The target is a DUF4252 domain-containing protein from Opitutae. Its binding site combines a largely hydrophobic stretch of strand, a neighbouring helix and several loops rich in charged residues.

Target sequence: MKLWDRILIYGIGFAIGTLALSFYWQIKSAQSETKYQRAQAYPVTQTELPLPESLPEIFTQGCVRLCGSLTNAKGEQESIWIMEYKKSYPFVRIVKNHLRDTLEIMAADQVLLRLNEGVDVTDLQGTLNALGLRVRMFNRDEQVVVVSVLNDGLSAVPNTLEALEPWSDLFESSTPDYIIERKLN

Starting minibinder, 66 residues: MTQAEAIEALVAAYDRYEERHGYPPPPKTFNGPPKFRLPSTPLFFEFDEDEDYEDQVAAFLEELDE

Co-folded model of the target and the binder:
Amino acid sequence: MKLWDRILIYGIGFAIGTLALSFYWQIKSAQSETKYQRAQAYPVTQTELPLPESLPEIFTQGCVRLCGSLTNAKGEQESIWIMEYKKSYPFVRIVKNHLRDTLEIMAADQVLLRLNEGVDVTDLQGTLNALGLRVRMFNRDEQVVVVSVLNDGLSAVPNTLEALEPWSDLFESSTPDYIIERKLN
Amino acid sequence: MTQAEAIEALVAAYDRYEERHGYPPPPKTFNGPPKFRLPSTPLFFEFDEDEDYEDQVAAFLEELDE
Repeated sequence: MKLWDRILIYGIGFAIGTLALSFYWQIKSAQSETKYQRAQAYPVTQTELPLPESLPEIFTQGCVRLCGSLTNAKGEQESIWIMEYKKSYPFVRIVKNHLRDTLEIMAADQVLLRLNEGVDVTDLQGTLNALGLRVRMFNRDEQVVVVSVLNDGLSAVPNTLEALEPWSDLFESSTPDYIIERKLN
Repeated sequence: MTQAEAIEALVAAYDRYEERHGYPPPPKTFNGPPKFRLPSTPLFFEFDEDEDYEDQVAAFLEELDE
């Protein structure tokens, strides 16, 4: 086999590989956009709501920036508060599910990704750029990356998680960035 | 510099540190105001959106060289 034939074969393989990657990105980006648009169709009603009685005291000291209700993907009514606290996160999302009588507390402006084995934060750059997301923090040893959300509002966290769903071959999981009260022992 | 370029530089610094010492850089304990996270959760790096990425990378590289 002559040198030129090797160069040609490798060149063709590189071209096919880059084309396949480009097609993959286009499909995934379109799937993300479709899921994001579908999630935005869920009803959201902004209104004034008192904070839930079950809210831990550490979270009651903030200012309510936005609150209202939405119907989640399972059809369940949720009350949502976006809270602002000094010298902490800029915003916290508090979710009361009325059917399940649960209270979930999470960052309002970011979500948590656990990467599949063999995936590093540098492998996410194309996905994050395609979605318009930014890395907020990462831990390579734990294979955890925290990324921004797509927009503001009561639905920002679930909408971002829906947009990330087609990229599940990179992530072991994508979840809200849940906030838990520090345990004092 | 772009965030992608910053992340590449941070990962390269991590890998160089590990190659030099035979172990990865120790995780950082965040000492600022409490974030609503577990206090013992180790962080490798957290971006400050109010500062240039280039400055943040340079500070991290200096920290690792010590």

Every structure and outcome described here was computed, and none was measured in an experiment.

In the starting model, the binder's first helix laid I7, L10 and V11 against target V121, T122, V135, F138 and R140. Binder residues 44 to 47 ran alongside the target strand, making backbone hydrogen bonds with R136 and F138, while a binder loop brought F36 and R37 to a patch around target Y89 and D177. Each step was built on, and compared with, the best design so far, called the reference.

Step 1, K35Y+F44H, was predicted to strengthen binding. In the binder's loop, K35 had only grazed target S88, whereas tyrosine rested on I58. On the binder's strand, histidine gave up phenylalanine's packing against target F138 but kept the backbone bond to it. It also touched N139 and D141 and hydrogen-bonded to N139 and the backbone of R140. A smaller, polar ring plausibly suited this polar end of the target strand, though either substitution could have driven the gain. Both entered the reference.

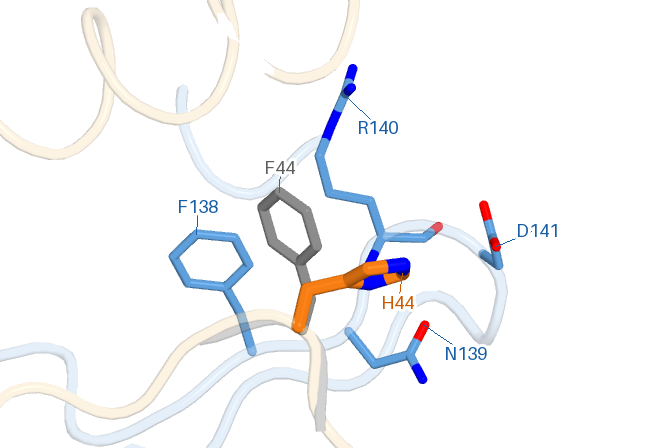
F44H beside target F138, N139, R140 and D141, with the old side chain in gray (overlaid on the new pose), the new one in orange and target residues in blue. Dashes in these pictures mark polar contacts in a single prediction; a bond that most other predictions lack is treated as absent in the text.

Step 2, H44Y+E46Y, left the design less likely to bind, by the model. Y44 kept the backbone pairing with target F138 but lost histidine's hydrogen bonds to N139 and R140. Further along the binder's strand, Y46 lay on target M137 just as glutamate had. The missing polar contacts seemed the likelier cost.

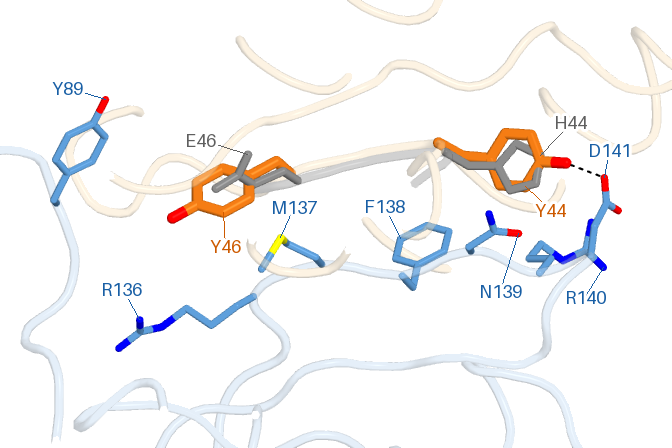
H44Y+E46Y against target Y89 and the stretch from R136 to D141.

In step 3, Q3W+P34L was predicted to weaken binding greatly. Near the start of the binder's helix, tryptophan reached target Q125, L128 and N129 but gave up glutamine's hydrogen bond to the V135 backbone. In the loop, leucine met target I58, Y85 and S88, where proline had touched R182 and L184. The binder also moved, suggesting that the larger side chains found new partners at the expense of the overall fit.

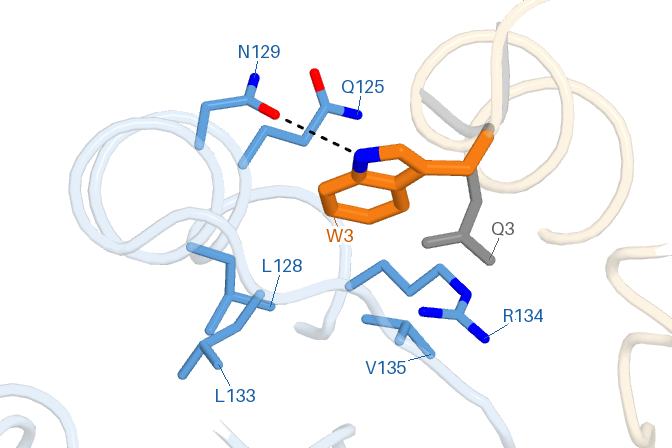
Q3W among target Q125, L128, N129, R134 and V135.

Step 4 brought Y35I+F45I, and the model rated binding less likely. I35 still touched target I58, and I45 retained both the packing and the backbone bond with target F138. Next door, however, binder H44 lost its hydrogen bond to N139. A branched side chain at 45 may have disturbed its strand neighbour, but the two substitutions were not tested apart.

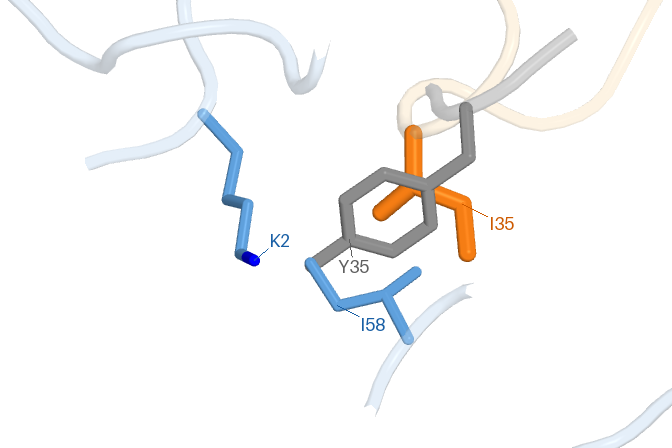
Y35I near target K2 and I58, with the old binder overlaid on the new pose.

A4V+Y35L, in step 5, was expected to weaken binding. Valine in the binder's helix touched target Q125 as alanine had, and leucine kept the loop's contact with I58. Apart from binder F36 leaving target S88, little changed, so the contacts offered no clear explanation.

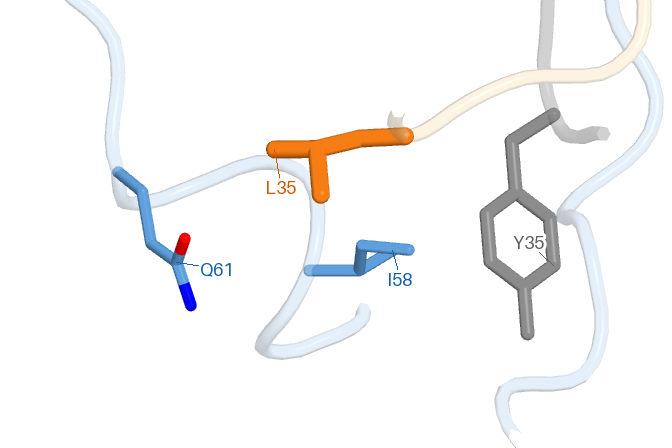
Y35L near target I58 and Q61, with the old binder superimposed on the new pose.

Step 6, A4Y+L10R, made binding far less likely in the model. Both positions lay in the first helix. Y4 remained on target Q125, but R10 scarcely reached F138, the ring that leucine had packed against, and binder I7 lost contact with target T122. Putting a charge where a hydrophobic side chain had covered an aromatic ring was a plausible cause, as was the added bulk at position 4.

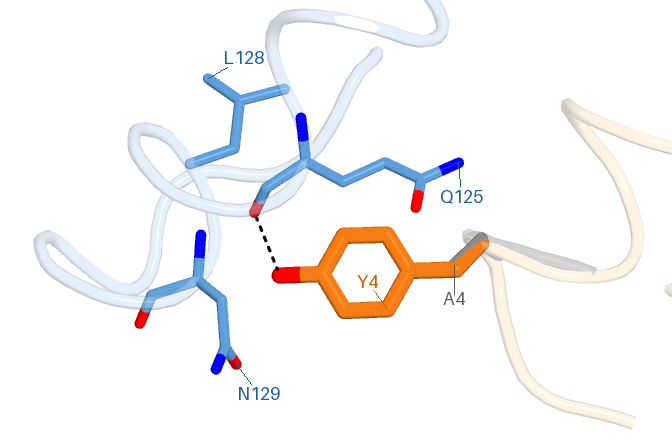
A4Y beside target Q125, L128 and N129.

With L43T+F47Y in step 7, predicted binding weakened sharply. These positions flanked the binder's strand. Threonine lost leucine's contact with target M137, while Y47 leaned on R136 without phenylalanine's backbone bond to that residue or its packing on V135. The binder shifted, and H44 lost its hydrogen bond to target N139. The strand pairing appeared to have loosened at both ends.

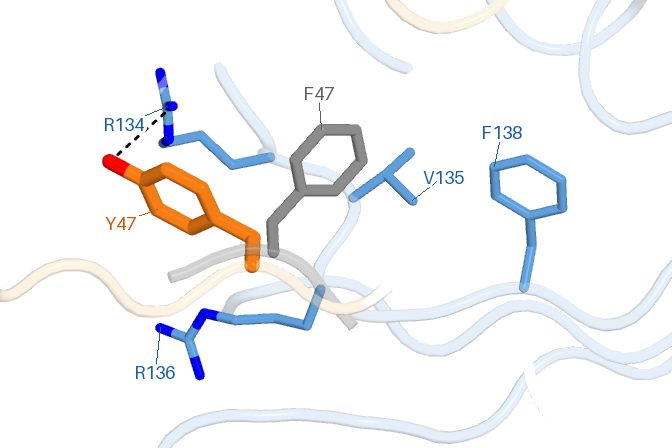
F47Y with target R134, V135, R136 and F138.

Step 8, L43M+F47Y, was predicted to weaken binding. Methionine extended beyond target M137 to F138, N139 and V144, and this time Y47 preserved the V135 packing and the R136 backbone bond. Binder E49, however, lost its salt bridge to R136. Because this step and the previous one shared F47Y, the added hydroxyl may have been poorly suited to the spot by V135, although it was never tested alone.

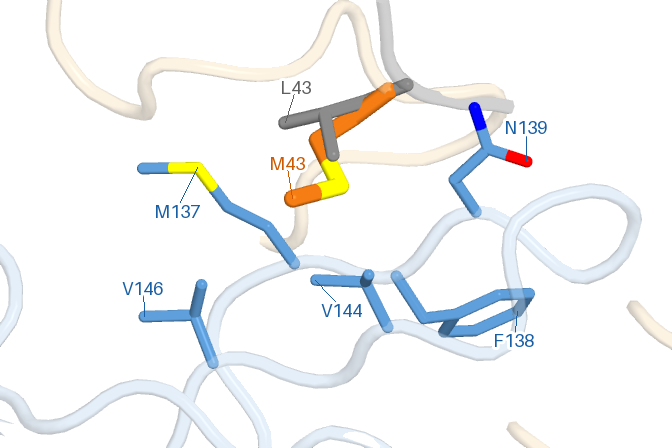
L43M among target M137, F138, N139, V144 and V146.

Step 9 introduced P24Y+D50Q, which the model judged much less likely to bind. Loop residue P24 had rested on target D141, but tyrosine found no lasting partner, and position 50 had none before or after. Elsewhere, binder Y14 lost its contacts with target R140 and D141, and H44 lost its bond to the R140 backbone. Proline's rigidity may have helped organize this corner of the interface.

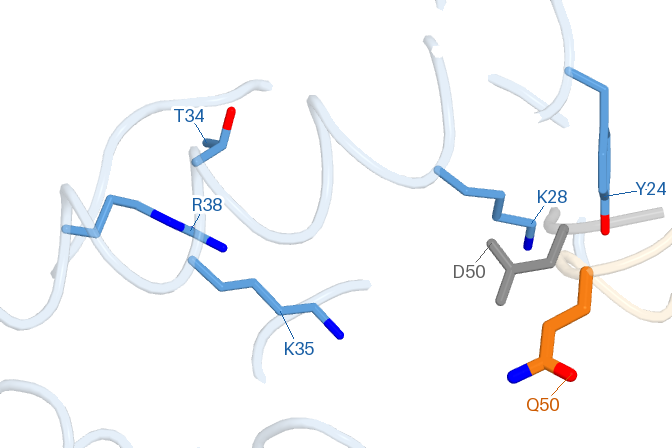
D50Q shown with target Y24, K28, T34, K35 and R38.

In step 10, Y35F+E49Q weakened predicted binding. F35 stayed on target I58. In the loop after the binder's strand, E49 had formed salt bridges with target R134 and R136, and neutral glutamine kept only the packing against R136. The binder shifted, and its Y53 gained a hydrogen bond to R134. That bond probably did not make up for removing a negative charge beside the arginines.

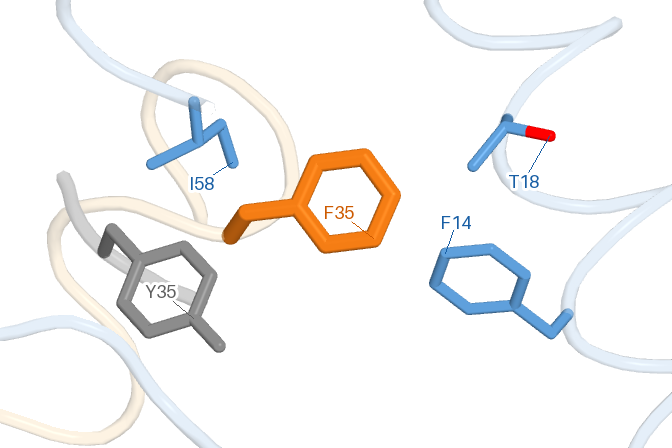
Y35F with target F14, T18 and I58, the old binder overlaid on the new pose.

Step 11, L38A+F45I, gave a design less likely to bind, according to the model. Loop residue L38 had brushed target M137, D177, I179 and others, whereas alanine made no persistent contact. I45 again maintained the interactions with target F138. Those light leucine contacts may have mattered, or F138 may have been better served by an aromatic partner, which would also fit step 4.

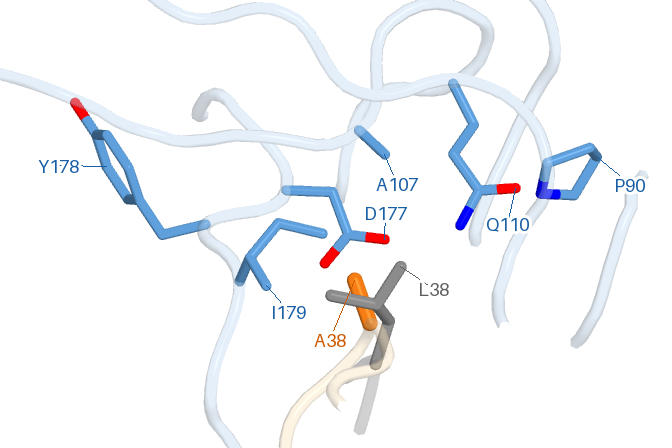
L38A near target P90, A107, Q110, D177, Y178 and I179.

Step 12 brought P33K+L43G, which was predicted to strengthen binding. Proline had packed against target S88 and leucine against M137, yet their replacements in the loop made only glancing contacts, K33 with K87 and G43 with F138, N139 and R140. The binder settled differently. Its T41 gained a hydrogen bond to target N139, and H44 moved onto M137 while losing its backbone bond to F138.

There were apparent costs too: binder Y14 lost its hydrogen bond to target D141, Y35 left I58, and E18 came close to the like-charged D141. Removing a proline and adding a glycine may have freed the loop to adopt a better arrangement, but the contacts alone did not explain the gain. This design became the reference, with the step 1 substitutions retained.

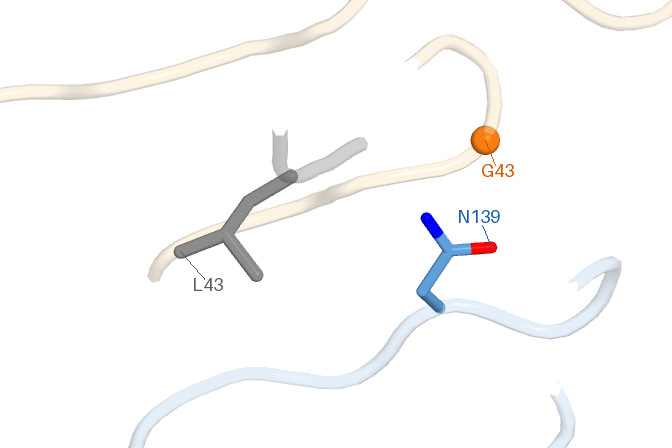
L43G beside target N139, with the old binder superimposed on the new pose.

In step 13, H44Y+D55E made binding far less likely, by the model. H44 had sat against target M137 and N139, while D55, in the binder's second helix, had no stable contact with the target. The variant could not be placed reliably, so its contacts were unknown. Together with step 2, the result cast suspicion on tyrosine at 44 without isolating it.

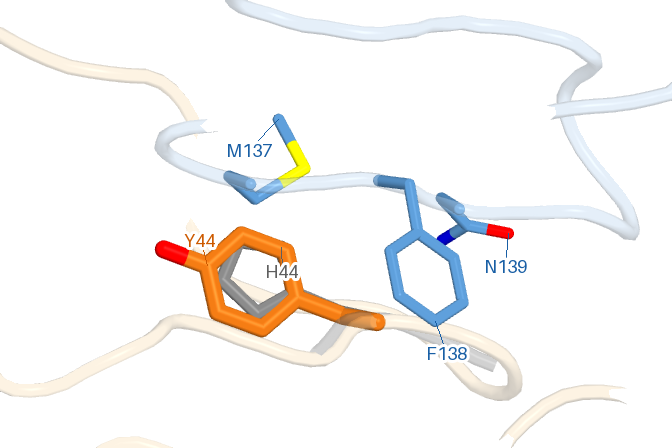
H44Y with target M137, F138 and N139, the variant overlaid on the reference's pose.

Step 14, T29Y+E49D, was expected to weaken binding. Loop position 29 had no lasting target contact with either side chain, and aspartate preserved the salt bridges to target R134 and R136. It did lose glutamate's packing against R136, so length as well as charge may have counted at 49. An effect of Y29 on the binder's own loop was also possible.

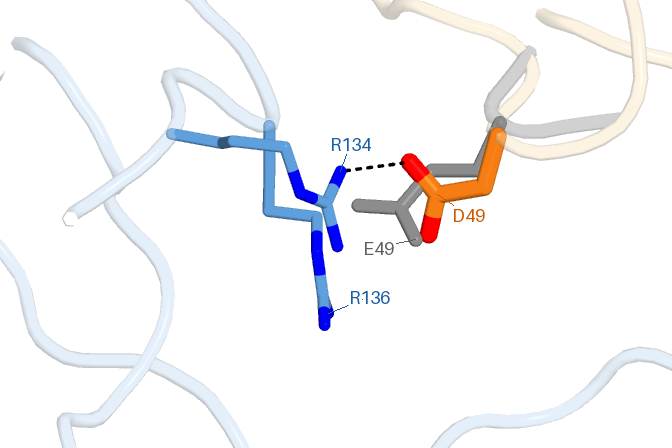
E49D beside target R134 and R136.

P42D+E51I, in step 15, lowered the modelled likelihood of binding. Both were loop positions: 42 only skimmed the target near N139 before and after, and 51 made no regular contact either way. The binder shifted, restoring the hydrogen bonds from its Y14 to target D141 and from H44 to F138, and moving E18 away from D141. In exchange, binder P24 left D141 and T41 lost its bond to N139. Proline at 42 may have supported the loop arrangement reached in step 12, though these mixed changes gave no firm answer.

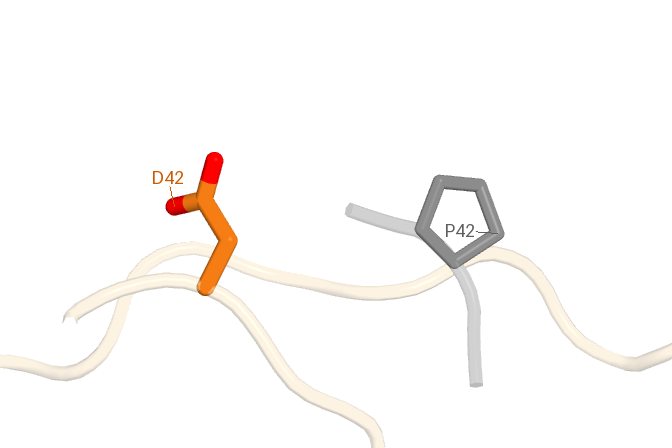
P42D with the old binder overlaid on the new pose and no target residue near enough to draw.

The best design was the reference from step 12, carrying P33K+K35Y+L43G+F44H. By the model, it was far more likely to bind than the starting design, and its interface was predicted with confidence.

Final sequence: MTQAEAIEALVAAYDRYEERHGYPPPPKTFNGKPYFRLPSTPGHFEFDEDEDYEDQVAAFLEELDE

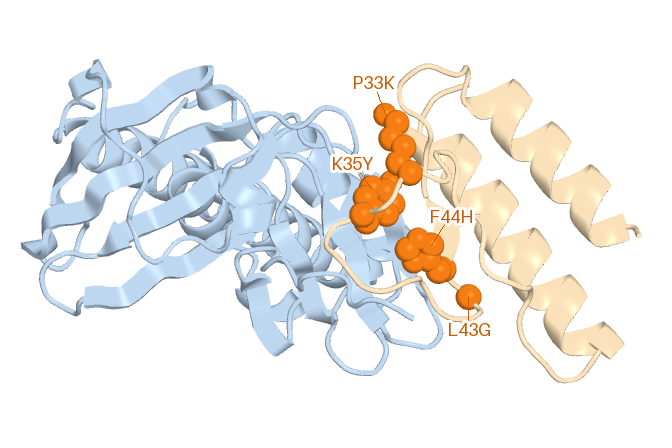
The whole final complex, with the target in pale blue, the binder in pale orange and the side chains changed by P33K+K35Y+L43G+F44H as orange spheres.

For this target, the predictions favored a binder that paired its backbone with the target strand and covered the hydrophobic surface beside it. Binder F45 and F47 did both, bonding to target F138 and R136, while I7, L10 and V11 supplied nonpolar packing from the helix and F36 rested on target V92 and I179. Complementary polar groups surrounded this core: binder Q3 bonded to the V135 backbone, D15 paired with R140, R37 with D177, and the long acidic side chain of E49 with R134 and R136.

Because substitutions always came in pairs, preferences at single positions remained inferences. The favored combinations were histidine at 44 with tyrosine at 35, and glycine at 43 with lysine at 33, with the prolines at 24 and 42 left in place. The predictions argued against tyrosine at 44 or 47, isoleucine at 45, bulkier residues at 3 and 4, arginine at 10, and a neutral or shorter side chain at 49.